# Tuning a minibinder against a FeoA-like domain

The starting design is an 89-residue minibinder that lays a short strand alongside a strand of its target, the ferrous iron transporter FeoA-like domain-containing protein from an unclassified Sulfurovum. Every structure and every verdict on binding here is a computational prediction, not a measurement.

Target: MSIVDMNIGEKAKVVDIHAQKDLKLRLQSLGLTRGADIEVRGFAIGKQNVELLVDDTLVGLRQTEMKLIEVQKVER

Starting design: DDDRLRMFIFALPPGDAPTKADIKIMMKHEKKTKKKLKKIKSKELSYYLKKIKKLYKKLAKTGDHEEAVKLHEESSRYALKFVRALKAQ

A model of the two together, with the target as the first chain:
Amino acid sequence: MSIVDMNIGEKAKVVDIHAQKDLKLRLQSLGLTRGADIEVRGFAIGKQNVELLVDDTLVGLRQTEMKLIEVQKVER
Amino acid sequence: DDDRLRMFIFALPPGDAPTKADIKIMMKHEKKTKKKLKKIKSKELSYYLKKIKKLYKKLAKTGDHEEAVKLHEESSRYALKFVRALKAQ
């Protein structure tokens, strides 16, 4: 599953990032690495954008990039 | 309504620019961060946030795609400096 499949308030671990090298490195520099904990803090209308909590950073992503980040939801 | 100091970074593919709606979100987060930053009184963090605010204002006014890409990338670099400085405190 990817970030686009999550709901507000859900937490997950990053499994892999299926982005091209430059985007992948950028996401990794923000803390989006395999095994990283993330939380969905909000979505824009139609899930056009997400606000993703990664440590103390809020990362904004478009839906296209959400689909590139494979995750495994964690039990609440 | 989280009280913790956080930095917002809009991660876009290289060569992409934020939309007008994206910029609105970015500016809203800058204001939230500024309000929370007043409690910490850090000159270094305030400096980075001022740079980000100026770049967001230019980004909101530009009609040129290449300029928008460059302004967004520069703002992201200052946001990363903010994050690194915050972690060092």
């Amino acid at each position: 599953m990817s970030i686009v499949d999550m709901n507000i308030g859900e937490k997950a671990k990053v499994v892999d990032i299926h982005a091209q090298k430059d985007l992948k490195l950028r996401l990794q520099s923000l803390g989006l690495t395999r095994g990283a904990d993330i939380e969905v803090r909000g979505f824009a209308i139609g899930k056009q954008n997400v606000e993703l909590l990664v440590d103390d950073t809020l990362v904004g992503l478009r839906q296209t990039e959400m689909k590139l980040i494979e995750v495994q939801k964690v039990e609440r | 309504d989280d009280d913790r100091l956080r930095m917002f970074i809009f991660a876009l593919p290289p060569g992409d620019a934020p939309t007008k709606a994206d910029i609105k979100i970015m500016m809203k987060h800058e204001k939230k961060t500024k309000k929370k930053l007043k409690k910490i009184k850090s000159k270094e963090l305030s400096y980075y946030l001022k740079k980000i605010k100026k770049l967001y204002k230019k980004l909101a006014k530009t009609g040129d795609h290449e300029e928008a890409v460059k302004l967004h990338e520069e703002s992201s670099r200052y946001a990363l400096k903010f994050v690194r400085a915050l972690k060092a405190q």

Binder residues Met7, Ile9 and Ala11 form backbone hydrogen bonds with the target's Leu58 and Gly60. Ahead of this strand, the binder's Arg4 and Arg6 pair with target Asp56. Beyond it, a loop and the first helix gather around target Arg62, while the third helix reaches target Arg26 and Leu30. Each step mutates the current lead, the best design so far, and is compared with it.

## 1. L12D/E73Y

With L12D/E73Y, the design scores far below the start. Loop residue Leu12 rests against target Arg62 and hydrogen-bonds through its backbone to target Arg26. Aspartate trades both for a salt bridge with Arg62. In the third helix, Tyr73 drops the glutamate's bridge to Arg26. Lost nonpolar contact may outweigh the new charge pair, though either mutation could be responsible.

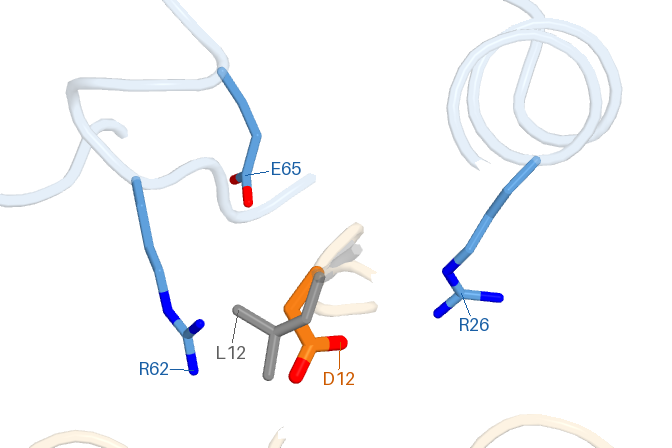
L12D near target Arg26, Arg62 and Glu65, with the old side chain gray, the new one orange and target residues blue. Dashes in these pictures mark polar contacts in a single prediction; the text follows the consensus of the predictions, so the two can differ.

## 2. A17L

A17L underperforms in silico. This loop position hydrogen-bonds to target Arg62 through its backbone, whether it holds alanine or leucine. The larger side chain gains nothing, and the contacts do not explain the decline.

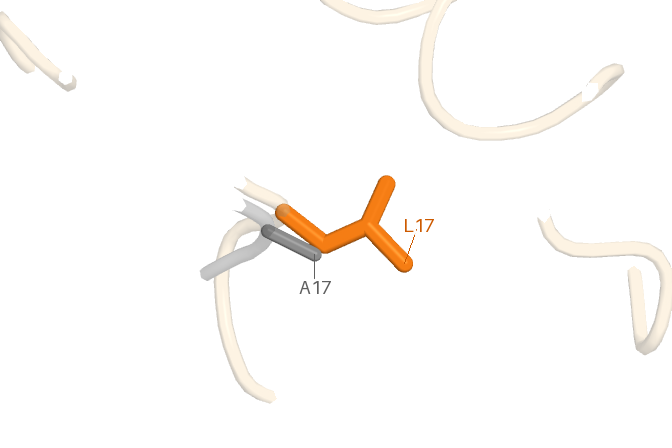
A17L, with no target residue near enough to draw.

## 3. L5D

The modelled interface deteriorates sharply with L5D. Leu5, in the opening loop, only grazes target Asp56, while aspartate forms a salt bridge with target Arg41. However, the binder's Arg6 leaves target Leu53 and Leu58, suggesting that the new pairing pulls the loop out of a better arrangement.

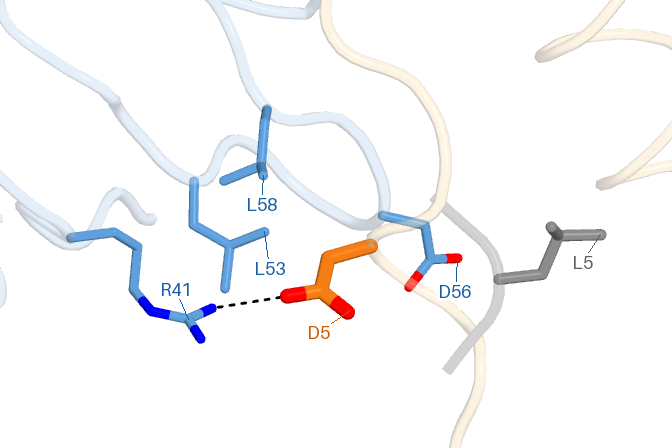
L5D with target Arg41, Leu53, Asp56 and Leu58, the old binder superimposed on the new pose.

## 4. R6A/P13K

R6A/P13K underperforms by a wide margin. Arg6 lies across target Leu53 and Leu58, pairs with Asp56 and hydrogen-bonds to the Asp55 backbone; alanine is too short for any of this. In the loop after the strand, Lys13 gives up proline's contact with target Glu65, and binder Asp16 loses its bridge to target Arg62. Both flanks suffer, so the blame cannot be divided.

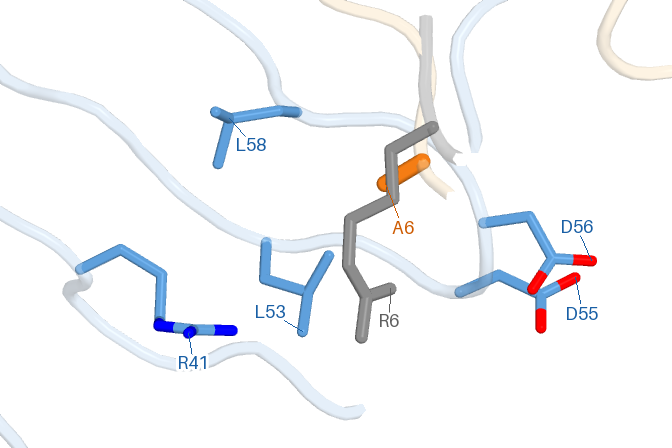
R6A beside target Arg41, Leu53, Asp55, Asp56 and Leu58.

## 5. F10A

F10A scores far below the current lead. From the binder's strand, Phe10 covers target Gly60, Leu61 and Arg62, whereas alanine only brushes Gly60. Glycine leaves the target's backbone exposed, and a broad aromatic ring probably suits that open surface.

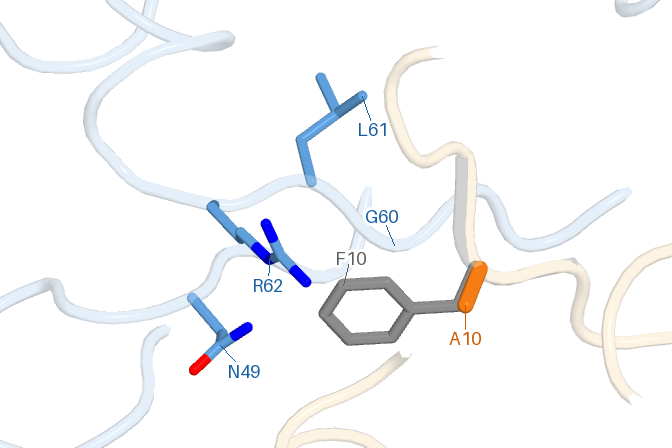
F10A opposite target Asn49, Gly60, Leu61 and Arg62.

## 6. F10P/P13Q

Under F10P/P13Q, the modelled interface deteriorates badly. Proline, like alanine, leaves the patch under Phe10 mostly bare, and it also fits strands poorly. Gln13 touches target Leu23 in place of Glu65. Given step 5, losing the aromatic ring could be explanation enough.

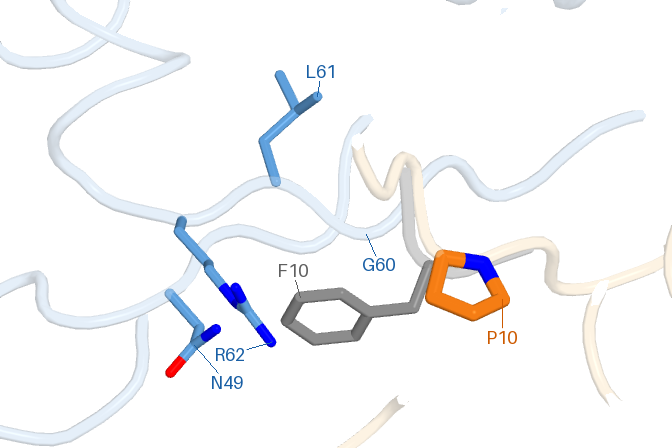
F10P with target Asn49, Gly60, Leu61 and Arg62.

## 7. D22E

D22E outperforms the start in silico and becomes the current lead. Asp22, in the binder's first helix, already forms a salt bridge with target Arg62. Glutamate keeps it, lies against the arginine and adds a hydrogen bond to target Asn49. One extra methylene seems to supply useful reach at the same charge.

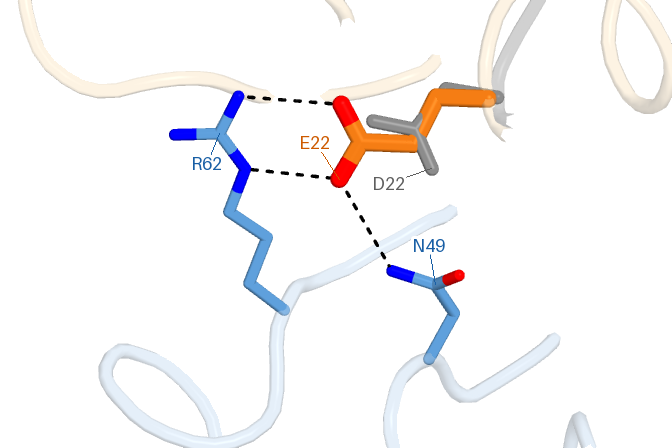
D22E next to target Asn49 and Arg62.

## 8. L12F/L49F

L12F/L49F scores below the current lead. Phe12 keeps leucine's contacts with target Arg26 and Arg62, but binder Phe10 slips off target Leu61 and Arg62, and binder Pro13 off target Glu65. The bulkier ring may crowd its neighbours. Position 49, in the binder's second helix, has no lasting target contact either way, although it could affect the fold.

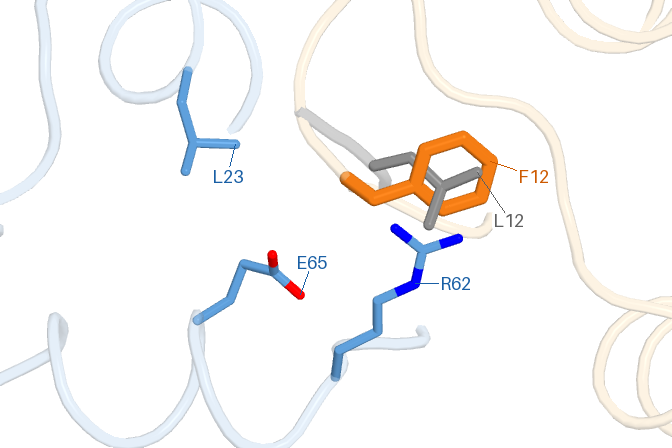
L12F among target Leu23, Arg62 and Glu65.

## 9. V83E

V83E leaves the modelled interface about as good as before. Val83, in the third helix, only skims target Thr57; glutamate leans against it and forms a hydrogen bond. Binder Leu80 meanwhile loses target Leu30, which may offset the gain.

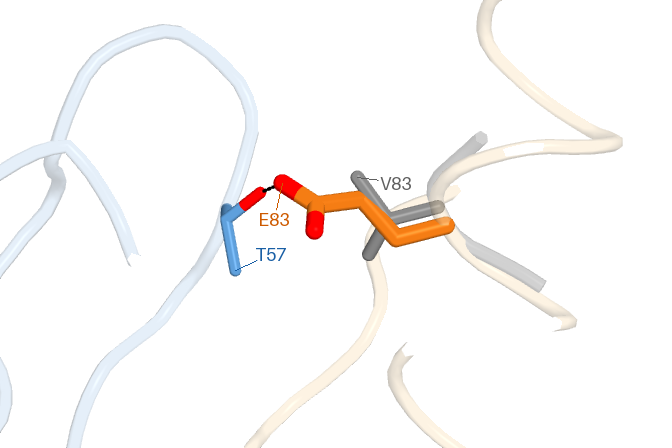
V83E beside target Thr57.

## 10. F8T/P13R

In silico, F8T/P13R underperforms heavily. Strand residue Phe8 covers target Leu58 and Gly60. Threonine keeps Leu58 and hydrogen-bonds to target Glu51, but uncovers Gly60. Arg13 gains a salt bridge to target Glu65, while binder Arg6 loses its own to target Asp56. The new polar contacts apparently cannot make up for the losses, though neither mutation is tested alone.

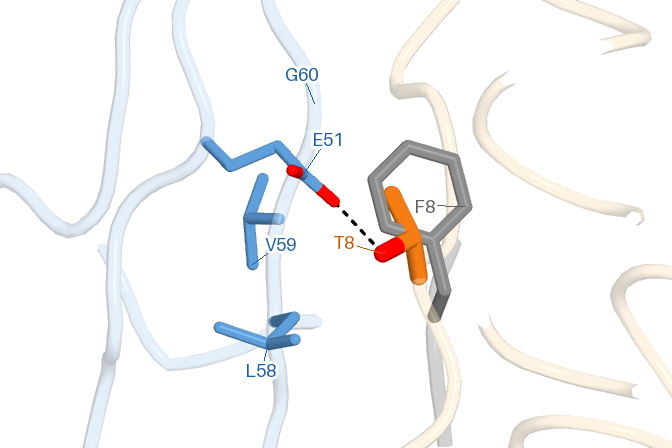
F8T facing target Glu51, Leu58, Val59 and Gly60.

## 11. D2F/A11P

D2F/A11P scores level with the current lead. Lacking an amide hydrogen, Pro11 forfeits alanine's backbone bond to target Gly60, but its ring meets target Leu27 and Val59. That hydrophobic contact may compensate. In the opening loop, Asp2 is only marginally in contact with target Arg41, and Phe2 finds no consistent partner.

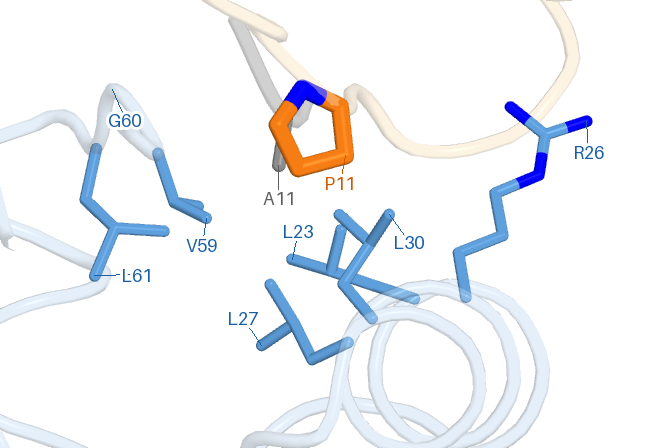
A11P near target Leu27, Val59, Gly60 and their neighbours.

## 12. L80E

L80E makes little difference in silico. Leu80, in the third helix, sits against target Leu30, while glutamate makes only glancing contact there. Binder Lys87 also loses a salt bridge with target Asp55. Both interactions look dispensable.

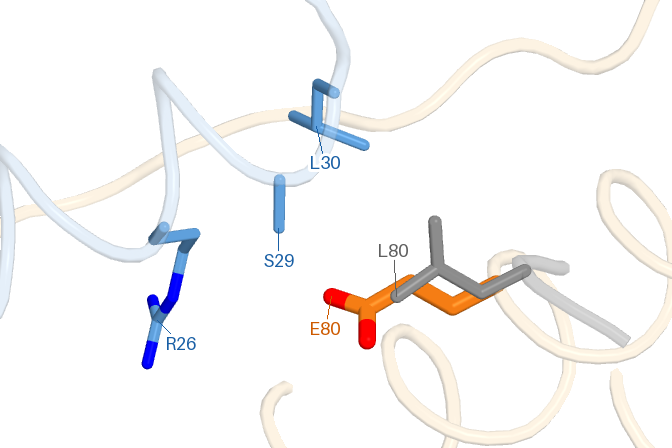
L80E opposite target Arg26, Ser29 and Leu30.

## 13. A11V/L80K

The modelled interface improves with A11V/L80K, the new current lead. Val11 keeps the backbone bond to target Gly60 and adds hydrophobic contact with target Leu27 and Leu61; its branched side chain also suits a strand. Lys80 preserves leucine's contact with target Leu30 and adds a hydrogen bond to target Ser29. Either or both could account for the gain.

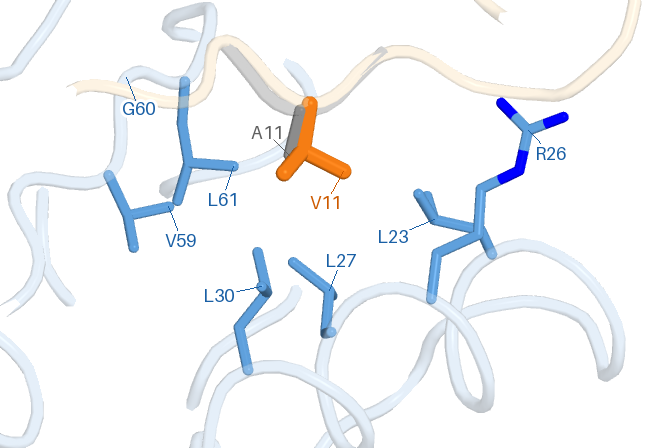
A11V surrounded by target residues including Leu27, Gly60 and Leu61.

## 14. T19N

T19N scores on a par with the current lead. Threonine and asparagine both sit at the fringe of target Arg62, so this polar swap in the binder's loop changes little.

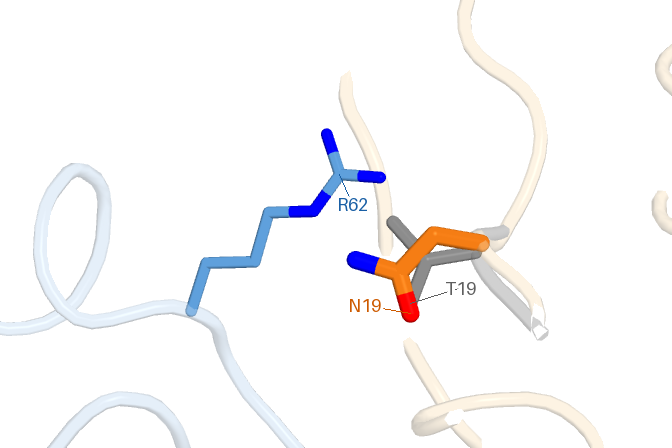
T19N near target Arg62.

## 15. H29K

With H29K, the modelled interface holds steady. In the binder's first helix, His29's hydrogen bond to target Glu51 becomes a lysine salt bridge, and binder Phe8 gains contact with Glu51. Either kind of polar partner seems adequate here.

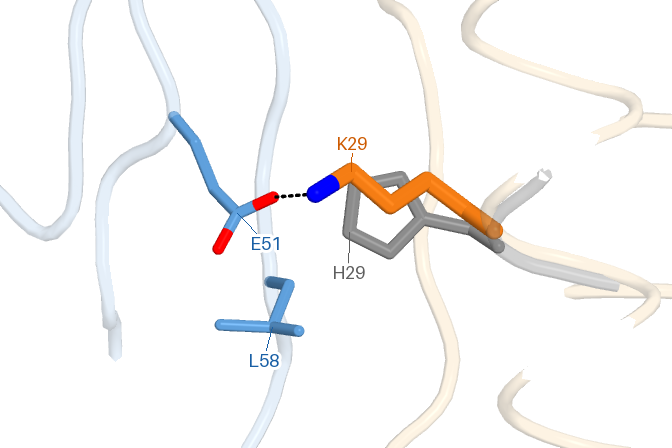
H29K with target Glu51 and Leu58.

## 16. E73S

E73S performs much like the current lead in silico. Serine cannot maintain Glu73's salt bridge with target Arg26, so that bridge appears to contribute little. This hints that the drop in step 1 came from Asp12 or the bulky tyrosine.

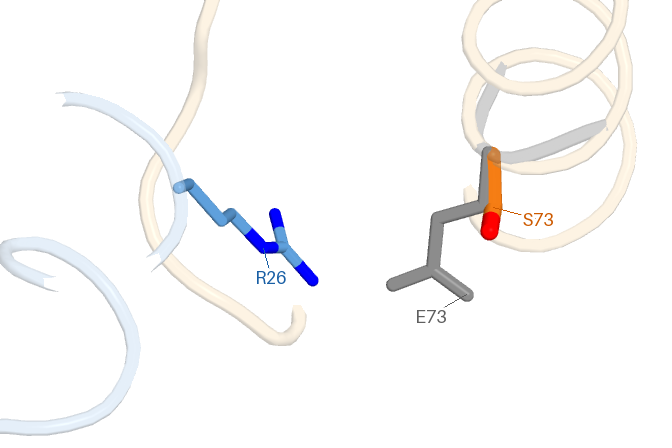
E73S across from target Arg26.

## 17. K87R

The score barely moves with K87R. Near the end of the third helix, Lys87 pairs with target Asp55, while arginine switches to Asp56. Binder Arg4 and Arg6 lose their bridges to Asp56, so the newcomer seems merely to displace them.

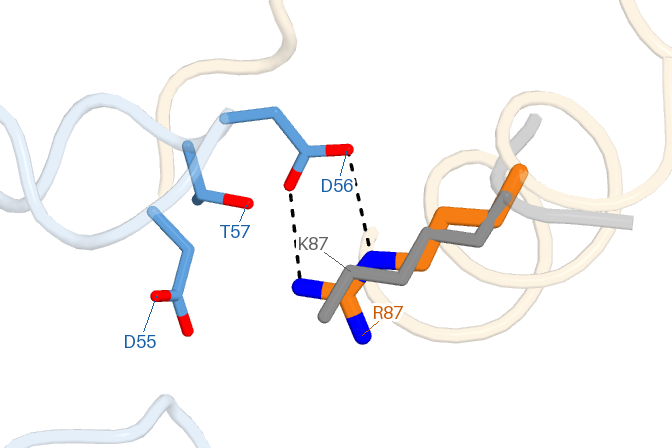
K87R beside target Asp55, Asp56 and Thr57.

## 18. D1V/P18Q

D1V/P18Q scores far below the current lead. Val1 loses aspartate's faint contact with target Arg41, and Gln18 settles against target Arg62, which proline only skirts. The opening loop rearranges: binder Asp3 replaces Asp2 at target Arg41 but approaches the like-charged target Glu51. Binder Arg4 and Phe10 lose target Asp56 and Leu61, respectively. That repulsion or a looser loop without Pro18 might explain the fall.

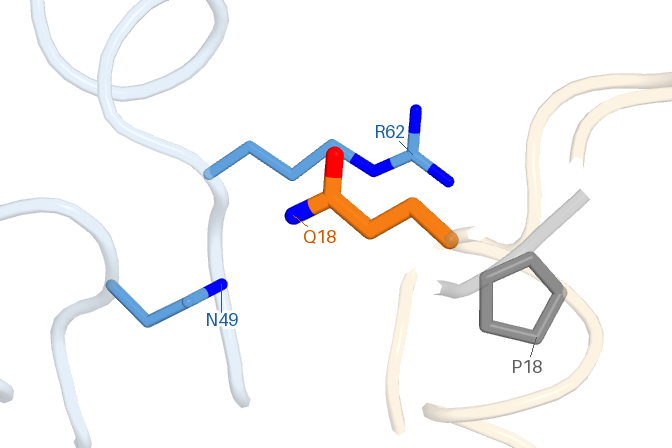
P18Q near target Asn49 and Arg62.

## 19. A21N

A21N is neutral in silico. Neither side chain at this first-helix position engages the target. Binder Phe10 regains contact with target Arg62, without evident benefit.

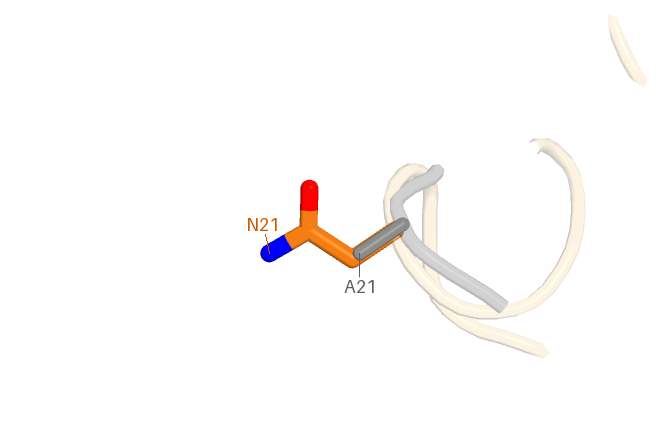
A21N, with no target residue close enough to show.

## The final design

The best design comes from step 13, carries A11V/D22E/L80K and scores far above the start, with a confidently predicted interface.

Final design: DDDRLRMFIFVLPPGDAPTKAEIKIMMKHEKKTKKKLKKIKSKELSYYLKKIKKLYKKLAKTGDHEEAVKLHEESSRYAKKFVRALKAQ

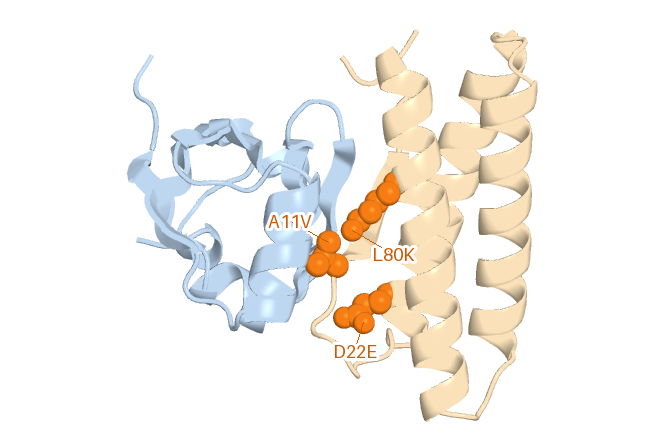
The final complex, with the target pale blue, the binder pale orange and mutated side chains as orange spheres.

## What this target wants

The predictions favor a binder strand paired with target Leu58 and Gly60 and lined with nonpolar side chains. Phe10 has the clearest support, and Phe8 probably helps cover the same strand. Valine at binder position 11 reaches target Leu27 and Leu61, and lysine at 80 reaches target Ser29 and Leu30, though their benefit is seen only together.

Around target Arg62, the models prefer glutamate at binder position 22, long enough to meet target Asn49 too, and alanine over leucine at 17. Arg6, Leu12, Pro13 and Pro18 are worth keeping, although each is replaced only in double mutants. Binder positions 19, 21, 29, 73, 83 and 87 each tolerate a polar substitution without gain.

The changes to avoid are stripping aromatic rings from the strand and placing aspartate at 5, or probably at 12. On this target, a new salt bridge is not predicted to pay when it comes at the cost of close nonpolar contact.